Researcher: A methionine ringed by binder side chains stands out on our target, a DUF4404 family protein from Methylococcales.

The target sequence is: MIQDTIVKINALIERADRLTSEQRRQLLDLIAQLQRDIQLIETVDHEQAQSVAVLAKLASHEYLRAEQNPELIAMAEKGLALAIEDYEESHPKLYQTLQSLCIALRGLGV

The starting minibinder is: MRRSRRRRRKRRRRMRRLRKEYEFLLEQYEYVKKQRDKLKKKGKDGGSDDDLDEIEKSLKFVRDALKELEDIMKKFKKRR

How do they meet?

Modeller: That methionine is the target's M75, covered by F24, Q28 and Y31 of the binder's first helix. The second helix runs along the target's E47, V54, K57 and H61. All structures and outcomes here are computational predictions, presumably reasonable guesses but not measured results.

Researcher: The first trial is A65V, in the binder's second helix, where the alanine only grazes the target's V54.

Modeller: It scores below the start. Valine rests against V54, but the binder's S58 loses its hydrogen bond to the target's E62. A branched side chain may shift the helix.

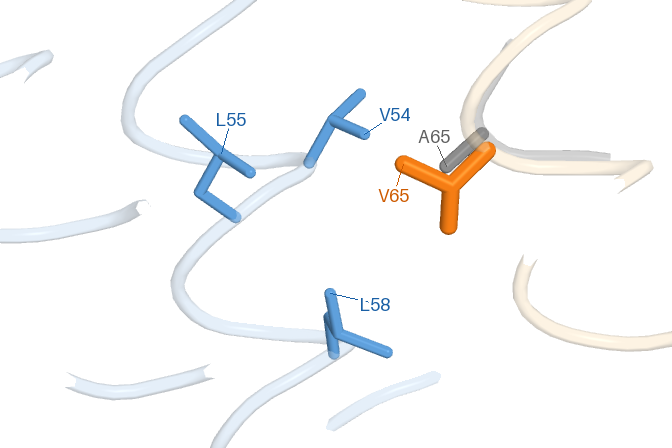
A65V near the target's V54, L55 and L58, with the old side chain gray, the new one orange and target residues blue. These views use one predicted model apiece and draw its polar contacts as dashes; the discussion ignores those that don't recur across predictions.

Researcher: What about F24V? That first-helix ring lies against the target's M75, K78, G79 and L82.

Modeller: It is predicted to be harmless, with no gain, so phenylalanine stays. Valine keeps all those neighbors except M75, suggesting that a smaller nonpolar group suffices.

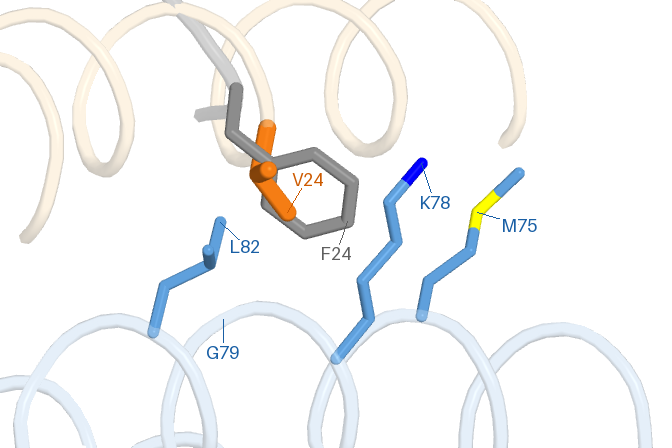
F24V beside the target's M75, K78, G79 and L82.

Researcher: Next is L18Q/E54N. The binder's L18, in the first helix, brushes the target's E47, Q48 and S51. Its E54, in the second, makes a salt bridge and a backbone hydrogen bond with the target's R65.

Modeller: The pair is far inferior by the score, and no reliable bound arrangement emerges. Lost nonpolar character or lost charge could be responsible.

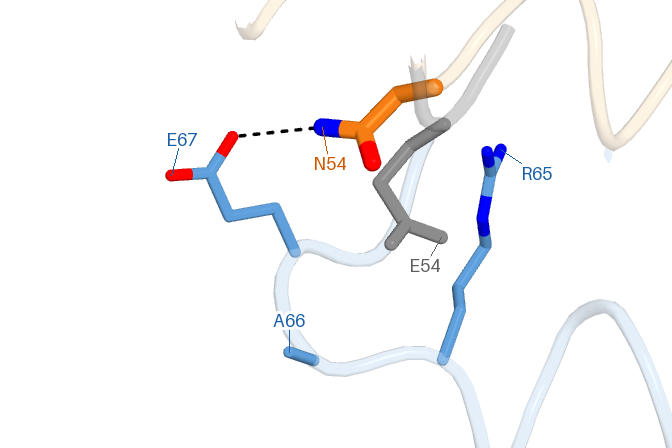
E54N near the target's R65, A66 and E67.

Researcher: And E68W? This second-helix glutamate leans on the target's V54 and pairs with its K57.

Modeller: The calculation disfavors it and cannot place the binder confidently. A bulky, uncharged ring presumably suits that lysine's surroundings poorly.

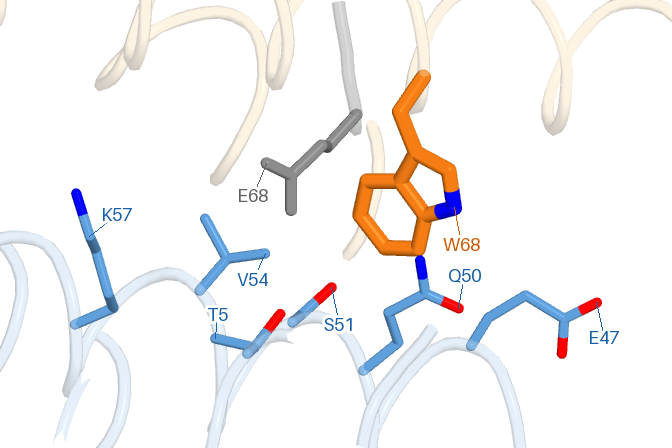
E68W near the target's V54 and K57.

Researcher: E54D shortens the binder's acid that bonds with the target's R65.

Modeller: It scores level and is not kept. Aspartate only skims the target's R65 and E67, so that salt bridge seems dispensable.

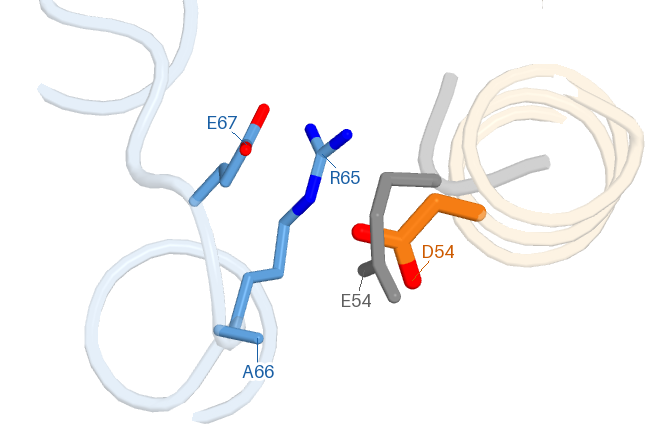
E54D near the target's R65, A66 and E67.

Researcher: How about R17T/E68R? The first-helix arginine touches the target's Q48 and A83, hydrogen-bonds to its L82 backbone and pairs with its E85 and D86. The glutamate is the one facing K57.

Modeller: Together they are predicted to impair binding severely, leaving the placement uncertain. One removes a positive charge near acids and the other adds one near a lysine, so either could hurt.

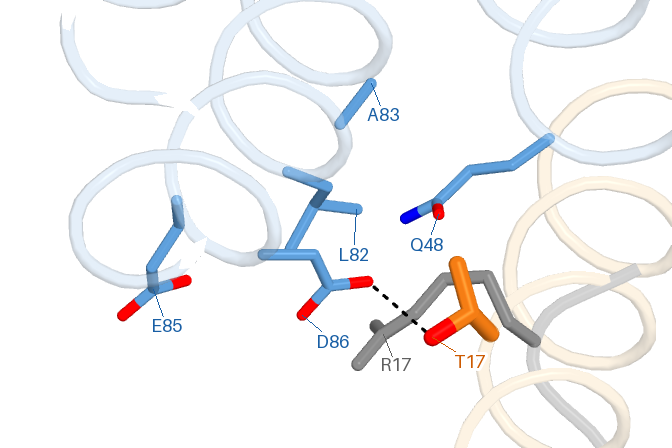
R17T near the target's Q48, L82, A83, E85 and D86.

Researcher: D51E lengthens a second-helix acid that hardly reaches the target's E67.

Modeller: It is superior by the score and becomes the working design. The contacts don't explain why: the new glutamate sits near E67's like charge, and the binder's E54 loses its backbone hydrogen bond to the target's R65.

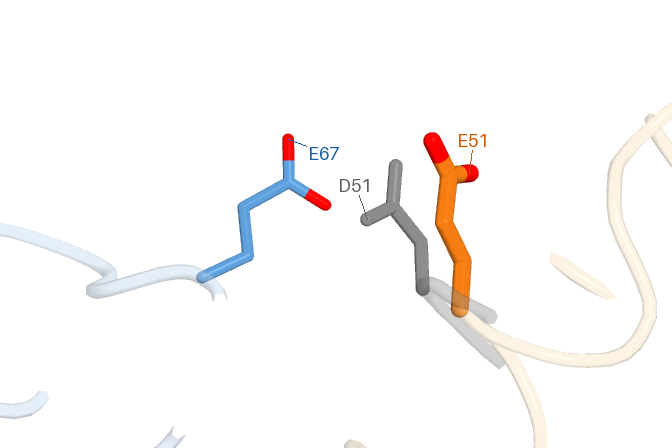
D51E near the target's E67.

Researcher: Then Q28M, in the first helix, where glutamine lies against the target's M75?

Modeller: This replacement is predicted to improve binding and is carried forward. Methionine keeps M75 and also reaches the target's L58 and A76. A flexible, nonpolar chain probably suits that greasy patch better than an amide.

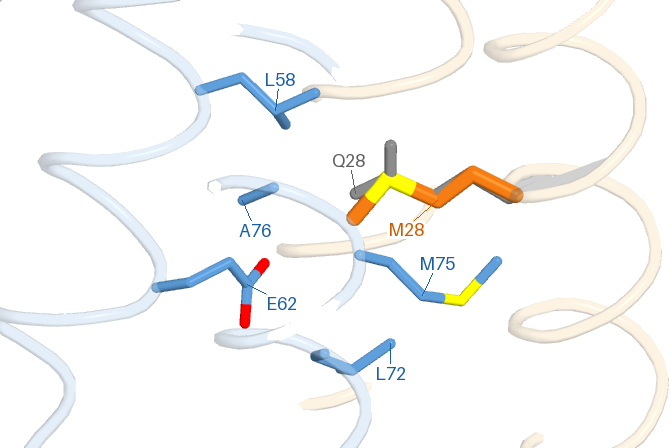
Q28M among the target's L58, M75 and A76.

Researcher: Consider A65D/R79L. The alanine sits at the edge of the target's V54, and the arginine, in the binder's terminal loop, pairs with the target's E47.

Modeller: That scores far below the working design, with no dependable bound structure. Charge beside a nonpolar surface and a lost salt bridge are both plausible causes.

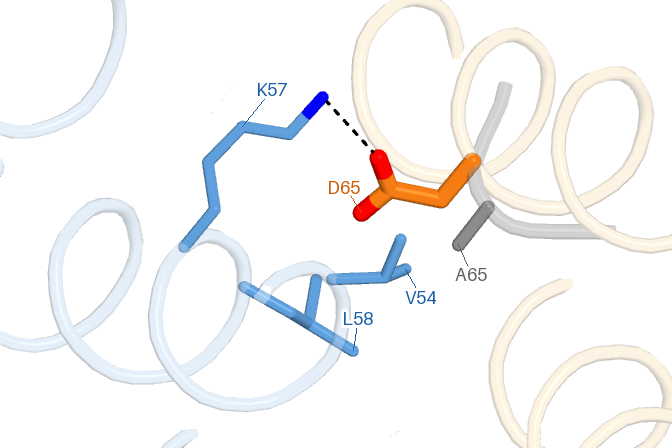
A65D near the target's V54, K57 and L58.

Researcher: What does I72S do? This second-helix isoleucine rests on the target's E47 and Q50.

Modeller: It is predicted to be very harmful. Serine retains only E47, and the binder's salt bridges to the target's K57 and R65 disappear. Isoleucine's bulk probably seats the helix, since even polar partners offer carbon stems to lean on.

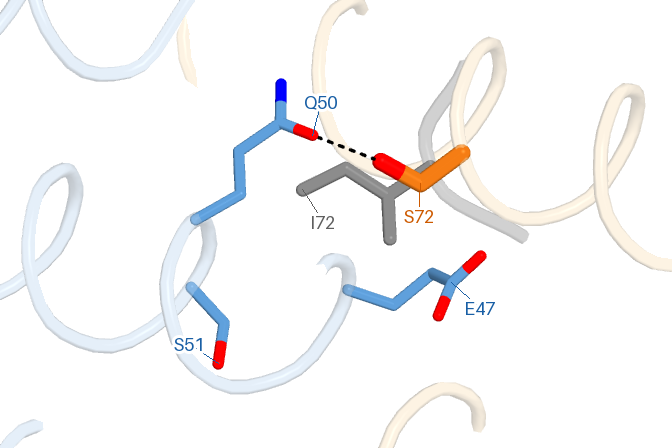
I72S beside the target's E47, Q50 and S51.

Researcher: Now R17K/E21Q, both in the first helix. In the working design, the arginine bonds with the target's Q48 and D86, while the glutamate hydrogen-bonds to S51 and touches L55 and A83.

Modeller: The calculation favors the pair, and both join the working design. Lysine hydrogen-bonds to the target's backbone at A83 and E85. Glutamine keeps the S51 bond and lies against L82 and A83. Shedding charge in that largely nonpolar spot may help, but the credit cannot be divided.

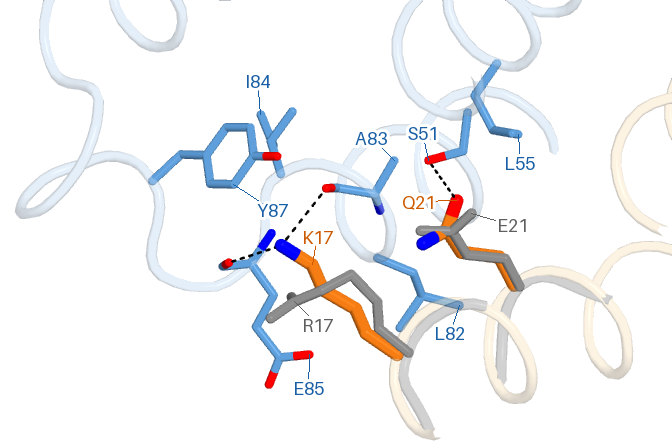
R17K/E21Q near the target's S51, L82, A83 and E85.

Researcher: Q21H changes that same glutamine, between the target's S51, L82 and A83.

Modeller: It is inferior by the score. Histidine still bonds to S51 but trades L82 and A83 for L55, and the binder's K17 lets go of A83. The rigid ring may disturb its neighbor's fit.

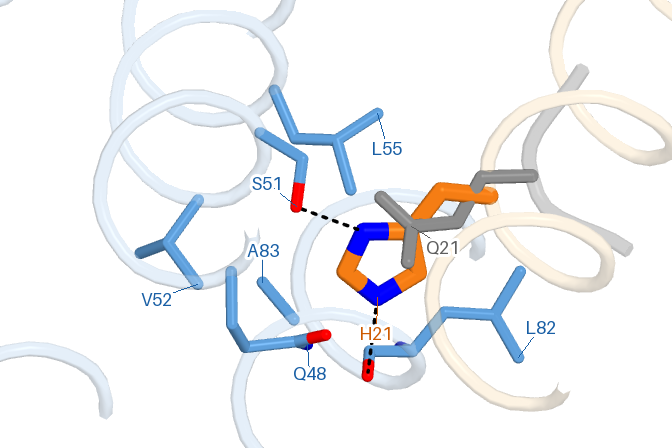
Q21H near the target's S51, L55, L82 and A83.

Researcher: F24V/F61A removes the binder's ring over the target's M75, K78, G79 and L82, plus a second-helix ring against L12, K57 and H61.

Modeller: The score is essentially unmoved, and the pair is not adopted. Valine retains the target's K78 and G79, and alanine only H61. Neither ring appears essential, despite their broad contact.

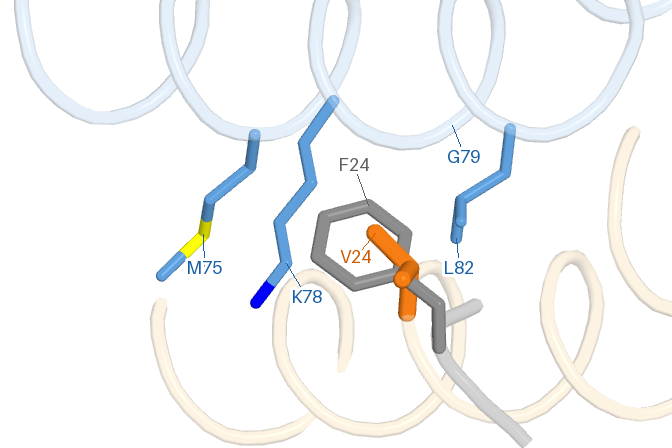
F24V beside the target's M75, K78, G79 and L82.

Researcher: And E68D, shortening the binder's acid against the target's V54 and K57?

Modeller: It is predicted to be harmless, though glutamate stays. Aspartate touches the target's M1 and V54 without the salt bridge. Negative charge nearby may matter more than direct pairing.

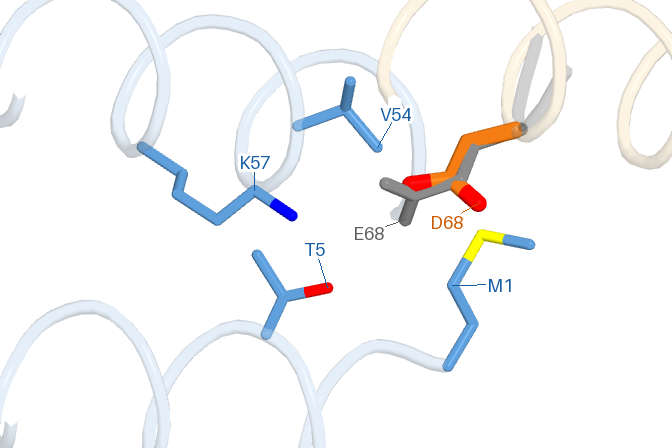
E68D near the target's M1, V54 and K57.

Researcher: E27D alters a first-helix residue that scarcely meets the target's M75.

Modeller: It scores alongside the working design, which stands. Aspartate is equally peripheral, so presumably little changes.

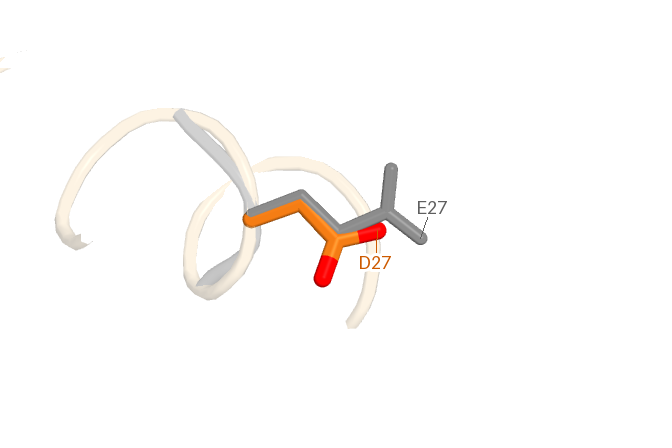
E27D, with no target residue close enough to draw.

Researcher: What of F61L/E68K? The ring touches the target's L12, K57 and H61, and the acid its V54 and K57.

Modeller: The combination is predicted to impair binding. Leucine exchanges the target's L12 for L58, while lysine keeps V54 without the salt bridge. Repulsion from K57 is a likely suspect, though neither replacement is isolated.

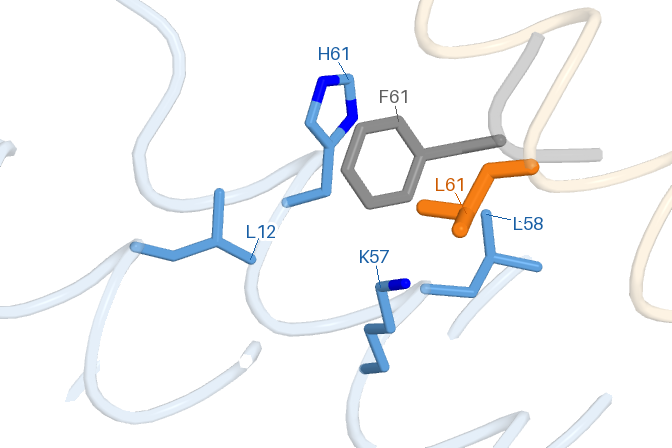
F61L near the target's L12, K57, L58 and H61.

Researcher: M28F puts a ring where the binder's methionine meets the target's L58, M75 and A76.

Modeller: It is disfavored by the calculation. Phenylalanine keeps those partners and adds the target's L72, but the binder's L69 and I72 lose touch with the target's V54 and S51, respectively. The stiff ring may nudge the second helix away.

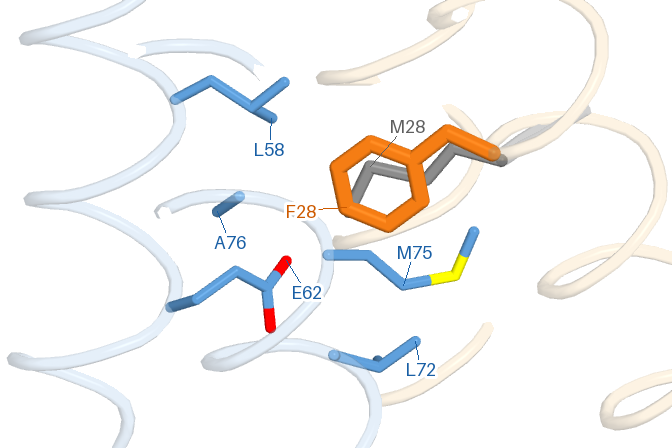
M28F among the target's L58, L72, M75 and A76.

Researcher: And L18Q/E68L? The binder's leucine grazes the target's E47 and S51, and its glutamate still meets V54 and K57.

Modeller: It scores below the working design. Glutamine finds no lasting partner, and the new leucine touches the target's Q50 and V54 but cannot pair with K57. The binder's Q21 also loses its bond to the target's S51. Removing the acid may contribute, but so may L18Q.

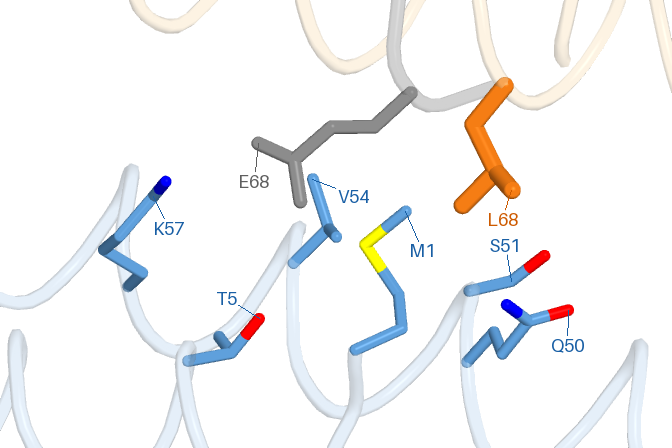
E68L near the target's Q50, V54 and K57.

Researcher: Which design is best overall?

Modeller: The one carrying R17K/E21Q/Q28M/D51E, which scores far above the start and has a confidently predicted interface.

Its sequence is: MRRSRRRRRKRRRRMRKLRKQYEFLLEMYEYVKKQRDKLKKKGKDGGSDDELDEIEKSLKFVRDALKELEDIMKKFKKRR

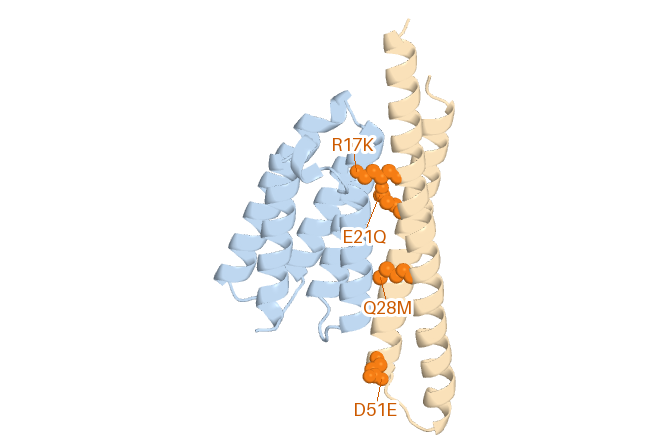
The final complex, with the target pale blue, the binder pale orange and side chains differing from the start as orange spheres.

Researcher: So what does this target want from a binder?

Modeller: The predictions favor flexible, nonpolar methionine at binder position 28, against the target's L58, M75 and A76, and isoleucine's bulk at 72, against E47, Q50 and S51. They favor K17 and Q21 together, hydrogen-bonding to the target's A83 and E85 backbone and to S51. They also prefer an acid at binder position 68, near the target's K57, and glutamate at 51 for unclear reasons.

The binder's R14 and R79 pair with the target's D45 and E47, and Y31 covers E71, L72 and M75, though none is varied alone. Smaller side chains are tolerated at binder positions 24 and 61, as is aspartate at 27 and 54. The predictions argue against rings at 21, 28 and 68, valine at 65 and, especially, serine at 72.